The starting design is a nanobody that sits across a largely helical face of a bacterial MIP18 family-like domain-containing protein. All structures and outcomes described here are computed, and none has been measured. Numbering runs sequentially along each chain, without an antibody scheme.

Target: MSLEEAILERLKTVIDPETNADVVRMRLVDNLSVDACGKVRYTFRPSSFVCPIAVMLALNIKRAVAEVPGVTGQEIAVEDYLMAKELEKLINEEI

Starting nanobody: DVQLVESGGGLVQAGGSLRLSCAASGFTSDYDILYWGRQAPGKGREWVSFILDKRGFIAYASSVKGRFTISRDNAKNTLYLQMNNLKPEDTALYYCAKLSSVPYGIYQSWGQGTQVTVSS

The predicted pose of the binder on its target:
């Protein structure tokens, strides 16, 4: 199983409470790639344009990806959100 | 279990102001999110405003933007909503809610609410 496949399997356990479906099925994570050093890049597109739940969901996605063995870092873009730039800054900071 | 207790509601004339408070007890991770919602009679719940930190990640529903101001006092675990230029359409039960990360999901809890009634 590739690191990318392992990341996608882990993300299937992250549930969007608005739909009660996982974030992979809902296509909330796009453009996933992993480099040779284990750095992961992806785009988060929340299902609601502005909603406090989207912020928590982004943080849960980041945590889930960080838990996959072999991941050394993440770089996350946010799209389709009123405050996309601000959310990007928040979630790319070290927790 | 976290308890959220709202206060500061009441009857006010249109154009007036109120300040709501939400005290959180039994708390909590620095990563929990607190927000204000409201429910008018016969209508669904809607979010009003949320804040992640005082550095400025704050959002407002379009219907309250420019009139309401959210703030948080982390030392007191208290969320505030300053409501200015109140309109009859702002009449609702106002509640605070908490979002917490749990394994594989998001847990949401909310308080019983405080009634705001704006007379014309």
């Amino acid at each position: 199983m590739s690191l990318e496949e392992a990341i996608l399997e882990r993300l299937k356990t992250v549930i969007d409470p608005e739909t009660n479906a996982d974030v992979v099925r809902m296509r909330l994570v796009d453009n996933l790639s992993v480099d040779a050093c284990g750095k992961v890049r992806y785009t988060f597109r929340p299902s609601s344009f502005v909603c406090p739940i989207a912020v928590m969901l982004a943080l849960n996605i980041k945590r889930a990806v960080a838990e996959v063995p072999g991941v050394t870092g993440q770089e996350i873009a946010v799209e389709d959100y009123l405050m996309a730039k601000e959310l990007e800054k928040l979630i790319n900071e070290e927790i | 279990d976290v308890q959220l207790v709202e206060s500061g509601g009441g009857l006010v004339q249109a154009g007036g102001s109120l300040r709501l408070s939400c005290a959180a007890s039994g708390f909590t991770s620095d990563y929990d999110i607190l927000y204000w919602g409201r429910q008018a009679p016969g209508k669904g719940r809607e979010w009003v405003s949320f804040i992640l930190d005082k550095r400025g990640f704050i959002a407002y529903a379009s219907s309250v933007k420019g009139r309401f101001t959210i703030s948080r006092d982390n030392a007191k675990n208290t969320l505030y909503l300053q409501m200015n230029n109140l309109k009859p359409e702002d009449t609702a039960l106002y509640y605070c809610a908490k979002l917490s990360s749990v394994p594989y999901g998001i847990y949401q809890s909310w308080g019983q609410g405080t009634q705001v009634t704006v007379s014309s």

The binder's Y35, W47, F50 and L99 gather around target P52. In CDR2, F57 lies against target V55, M83, E86 and L87, while R55 forms a salt bridge with target E93. In CDR3, S101 hydrogen-bonds to target N60 and R63, and the G105 backbone bonds to the same asparagine.

## Design 1: CDR1 and CDR2

With D32F, F50V and F57S, the design ranks lower than the start, which remains the current lead. Binder D32 only grazes target M56, but the two replaced phenylalanines cover a patch including target P52, V55 and M83. Smaller side chains probably leave it underpacked, although no reliable pose emerges to confirm this.

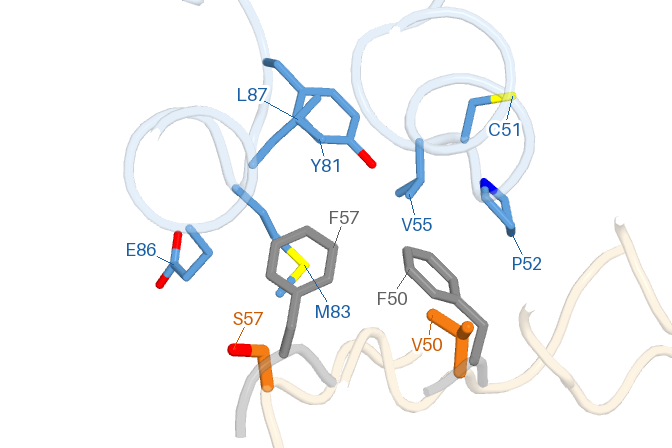
F57S and F50V near target P52, V55 and M83, with old side chains gray, new ones orange and target residues blue. Throughout, dashed lines are the polar contacts of just the one model drawn; the text goes by what most predictions agree on, which may be fewer bonds.

## Design 2: polar side chains

G56N, S100E, S101N and G105K leave the ranking about level, and none is kept. Binder N101 retains the bond to target N60 and meets M56, but loses R63. Binder K105 gives up the backbone bond to target N60, while Y104 gains one to target I15. These changes may cancel out.

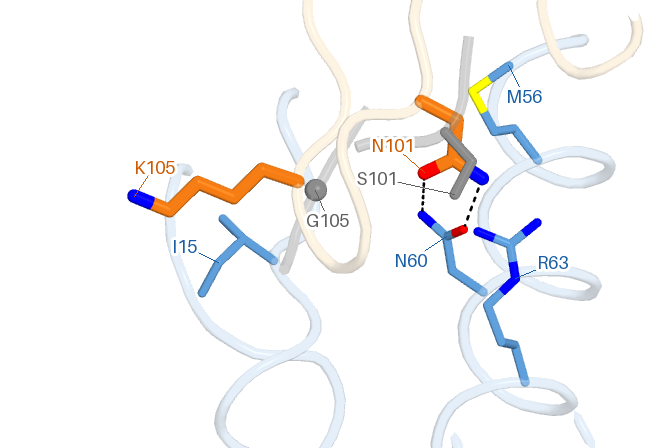
S101N and G105K beside target I15, M56, N60 and R63.

## Design 3: all three loops

Together, I33V, D53P, R55S and Y104H are expected to help, and this design becomes the current lead. Binder V33 still touches target V55 and M56, and both P53 and Y31 gain packing against target L90. That nonpolar contact may outweigh the lost salt bridge to target E93. Binder H104 makes no consistent contact.

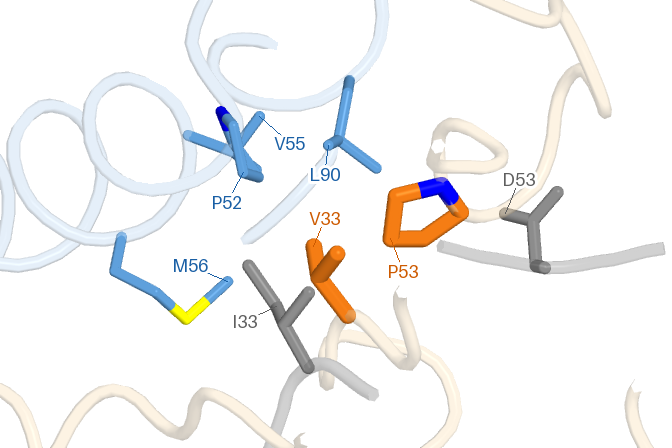
I33V and D53P with target P52, V55, M56 and L90.

## Design 4: CDR3

The design carrying S100F, S101E and G105T ranks lower than the current lead. Binder E101 forms a salt bridge with target R63, but positions 101 and 105 both lose their hydrogen bonds to target N60. The charge pair seems a poor exchange, and binder F100 scarcely reaches the target despite its bulk.

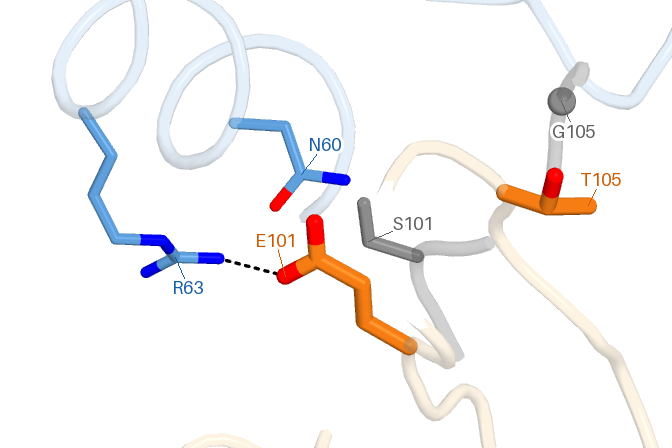
S101E and G105T near target N60 and R63, with the old binder superposed on the new pose.

## Design 5: positions 31 and 58

Y31E with I58T is expected to hurt. Binder position 31 trades packing against target L90 for a salt bridge with R63, and T58 loses a marginal touch on target M83. An exposed ion pair competes with water, which may make it worth less than the aromatic contact it replaces.

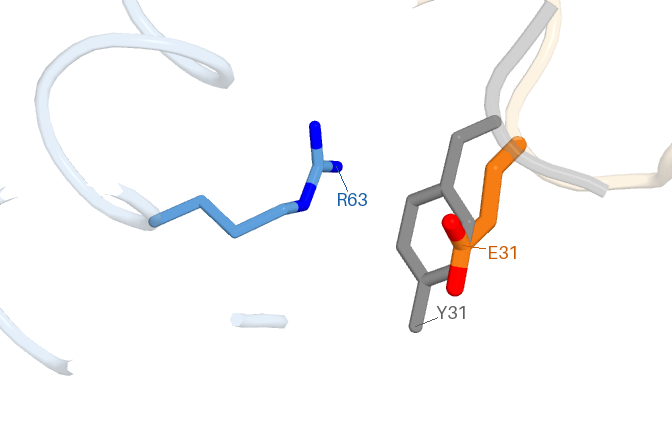
Y31E and target R63, with the old binder superposed on the new pose.

## Design 6: positions 53 and 105

P53V with G105K ranks higher and gives the new current lead. Binder K105 rests against target I15, plausibly through its long hydrocarbon stem, in place of glycine's backbone bond to target N60. Binder V53 leaves target L90. The pose also shifts, bringing binder W47 onto target M83 and binder Y31 onto target R63, so the gain may reflect the overall seating.

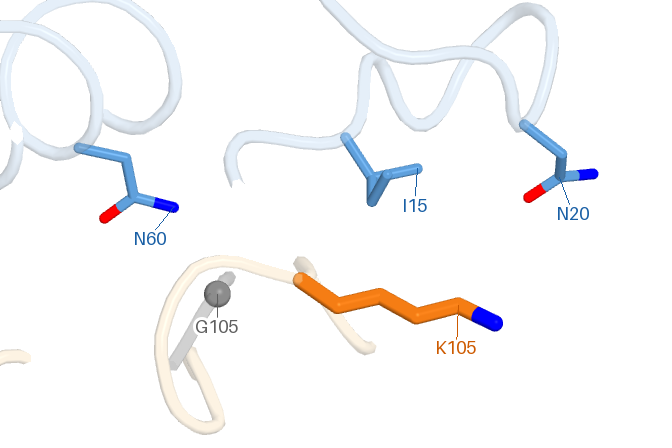
G105K among target I15, N20 and N60.

## Design 7: three aromatic positions

Y31V, F50Y and F57M are expected to hurt considerably. Binder V31 no longer reaches target R63, and M57 lies against target M83 and E86 instead of L90. Binder Y50 gains a hydrogen bond to target Y81 but leaves C51. The new bond apparently cannot repay the disturbed packing.

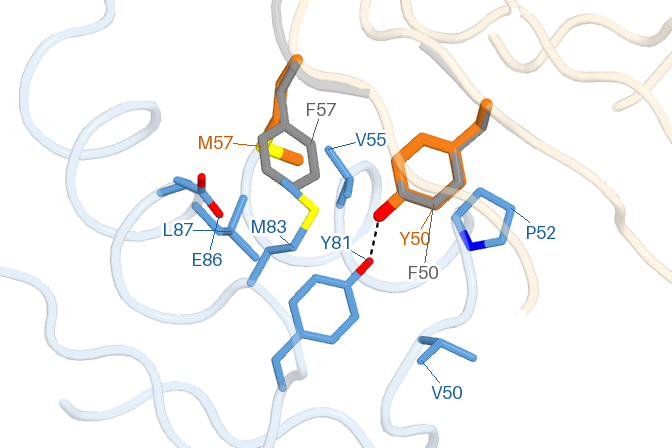
F50Y and F57M near target P52, Y81, M83 and E86, with the old binder superposed on the new pose.

## Design 8: small polar residues

Combining Y35S, L52D, S101T and K105N sends the design far lower in the ranking. It has no dependable pose. In the current lead, Y35 covers target P52 and L52 touches target V55 and L90, so serine and aspartate probably suit these nonpolar sites poorly.

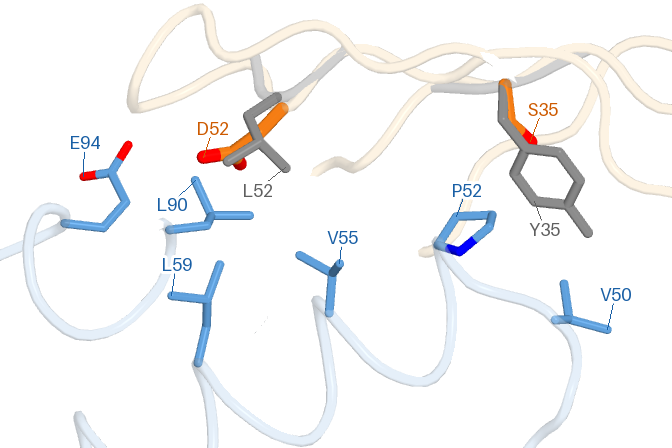
L52D and Y35S overlaid on the earlier pose, near target P52, V55 and L90.

## Design 9: CDR2 and position 99

F50H, L52F, S55T and L99V also rank far lower, and the binder cannot be placed with confidence. Binder F50 and L99 both meet target P52 in the current lead. A more polar ring and a shorter side chain could loosen that fit.

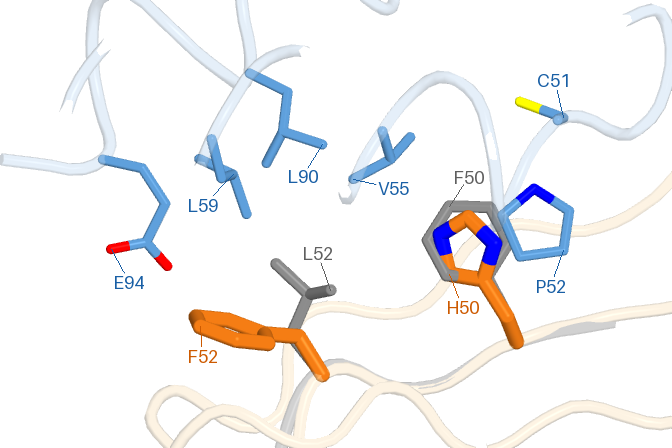
L52F and F50H overlaid on the earlier pose, near target C51, P52, V55 and L90.

## Design 10: arginines and aliphatics

The set Y35R, F50L, L52V and K105R is expected to hurt greatly. It removes two rings from target P52, introduces charge there and shortens the side chain facing target V55 and L90. Lost hydrophobic cover is a likely cause, though the new pose is uncertain.

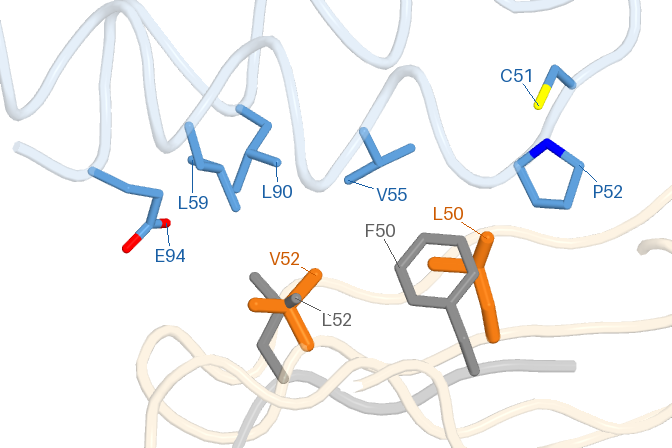
F50L and L52V with target C51, P52, V55 and L90.

## Design 11: larger rings

With V33Y, F57W, S100Y and Q108L, the design ranks much lower. No trustworthy pose is found. Binder V33 already touches target M56 and F57 touches target L90, so larger rings may crowd these sites.

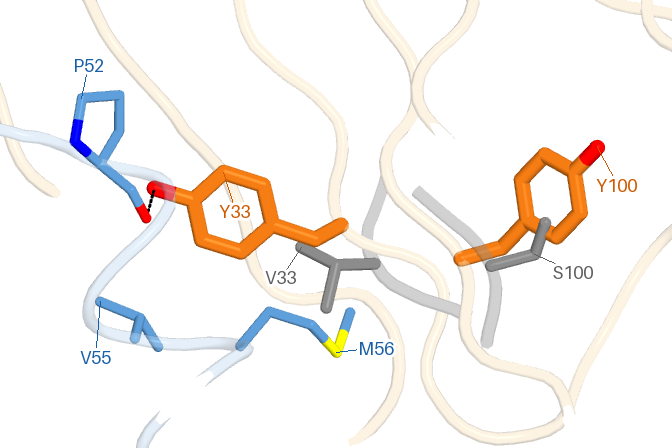
V33Y and S100Y near target P52, V55 and M56.

## Design 12: glycines and a proline

S55G, G56N, K105G and Q108P are expected to hurt substantially. Binder G55 loses serine's hydrogen bond to target E94. Binder G105 recovers the backbone bond to target N60 but abandons I15, while W47 comes away from target C51 and M83. The restored bond seems insufficient to offset these losses.

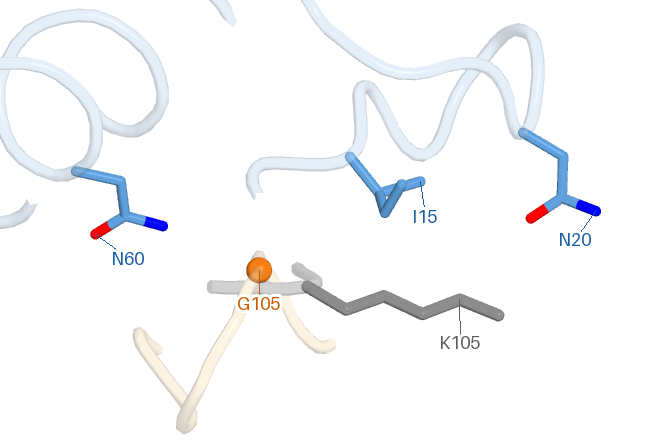
K105G beside target I15, N20 and N60.

## Design 13: positions 53, 57 and 104

The design with V53P, F57L and H104Y ranks far higher and becomes the current lead. By this stage binder H104 is well engaged, touching target V14 and A64 and bonding to T13, I15, N60 and E67. Tyrosine keeps the I15 and E67 bonds and spreads its larger ring against target N60, R63 and E67.

In CDR2, L57 holds target L90 and adds E93. Binder P53 only brushes target E94, but the neighboring K54 backbone now bonds to it, perhaps because proline steadies the loop. No single substitution can claim the gain.

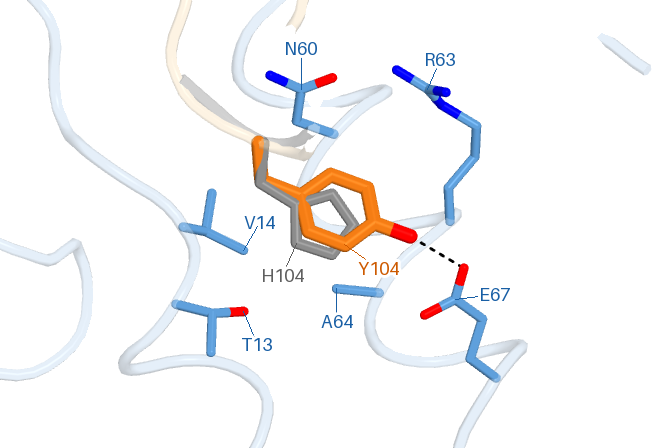
H104Y among target T13, V14, N60, R63, A64 and E67.

## Design 14: across the loops

Y31D, G56N, L57F and K105G rank far lower than the new lead. Binder D31 loses target R63, G105 exchanges target I15 and N20 for N60, and N56 makes no steady contact. Binder F57 spreads over target V55, M83, E86, L87 and L90, yet W47 and F50 lose packing. A broad contact at one position need not improve the whole interface.

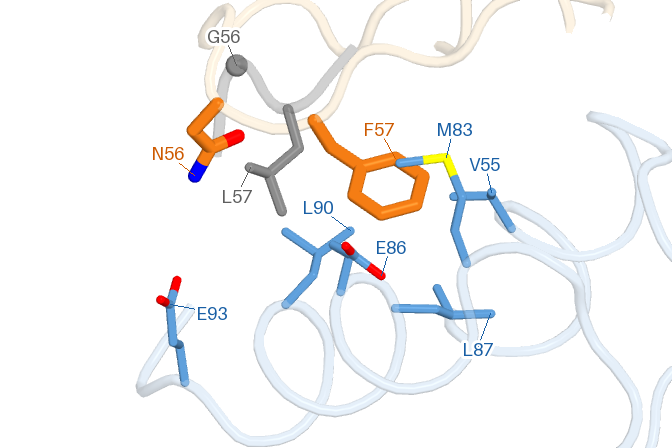
L57F and G56N near target M83, E86, L90 and E93, with the old binder superposed on the new pose.

## Design 15: positions 31, 53 and 58

Taken together, Y31L, P53D and I58V are expected to hurt. Binder L31 merely grazes target R63, and neither D53 nor V58 holds a contact. Binder L52 and K54 both lose target E94, possibly because aspartate alters the loop or repels that acidic residue.

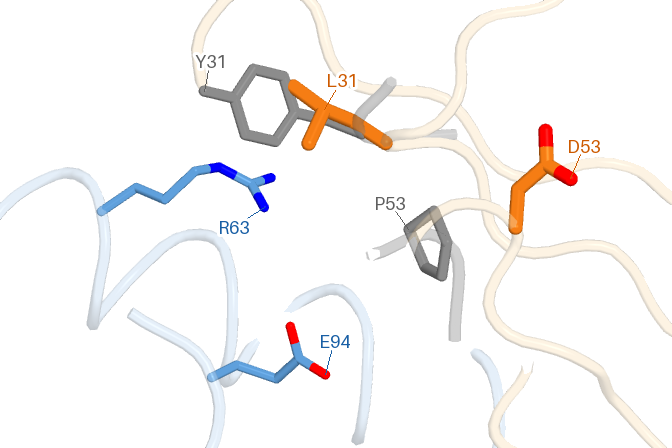
Y31L and P53D with target R63 and E94.

## Design 16: an alanine and two aspartates

P53A, S55D and S101D place the design much lower, with no reliable pose. In the current lead, S55 hydrogen-bonds to target E94 and S101 to target N60. Aspartate lacks serine's hydroxyl donor, and at position 55 it would probably face a like charge.

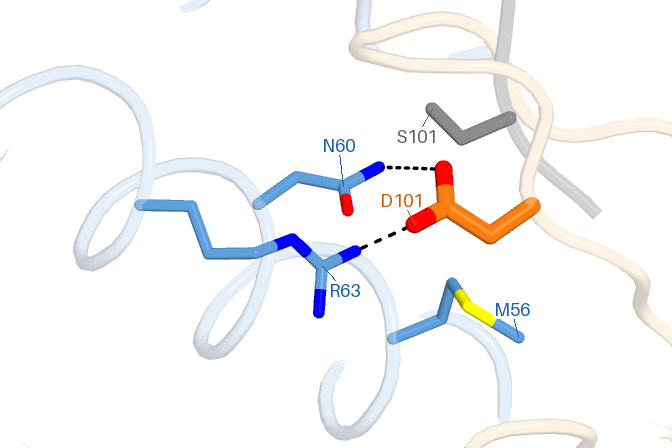
S101D near target M56, N60 and R63.

## Design 17: positions 99 and 105

L99I with K105Y is expected to hurt severely. Binder I99 touches target P52, I53 and M56 just as leucine does, so its contacts do not explain the drop. Binder Y105 loses target I15 and N20, and the pose shifts, taking W47 and F50 off target C51. Either substitution could drive that movement.

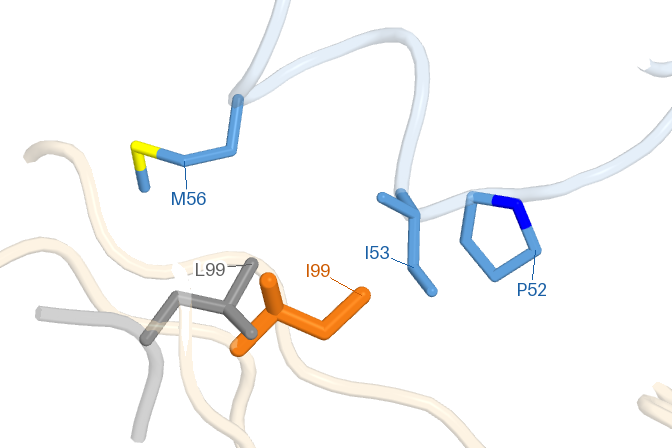
L99I against target P52, I53 and M56.

## What the target favors

Design 13 is the best overall and ranks far higher than the start, with a confidently predicted interface. Its net substitutions are I33V, D53P, R55S, F57L and G105K.

Final nanobody: DVQLVESGGGLVQAGGSLRLSCAASGFTSDYDVLYWGRQAPGKGREWVSFILPKSGLIAYASSVKGRFTISRDNAKNTLYLQMNNLKPEDTALYYCAKLSSVPYKIYQSWGQGTQVTVSS

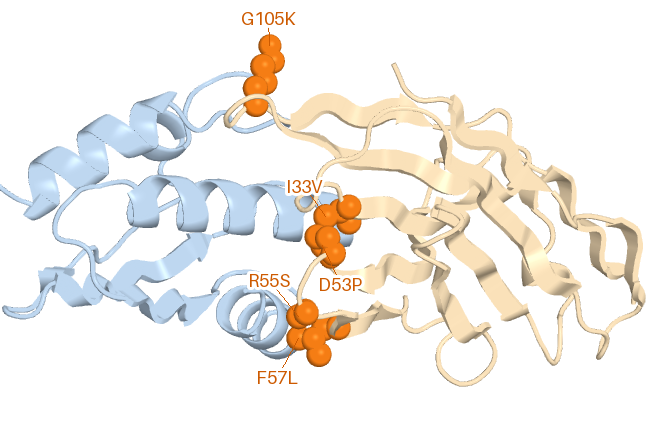
The final complex, with the target pale blue, the binder pale orange and side chains that differ from the start as orange spheres.

The predictions favor a hydrophobic center, with binder Y35, W47, F50 and L99 around target P52, and binder I106 against target P17, M56 and L57. On one flank, they favor leucines at binder 52 and 57 against target L90, and a small hydrogen-bond donor at 55 that joins the K54 backbone in holding target E94. On the other, they favor binder Y31 against target R63, a neutral donor at 101 for target N60, tyrosine at 104 between target V14 and E67, and lysine at 105 reaching target I15 and N20.

Designs rank lower when they shrink or polarize the central aromatics, put a large ring at binder 33, or place acids at binder 31, 55 or 101, even where a salt bridge forms. Because every design changes several residues, these preferences describe combinations more securely than single side chains.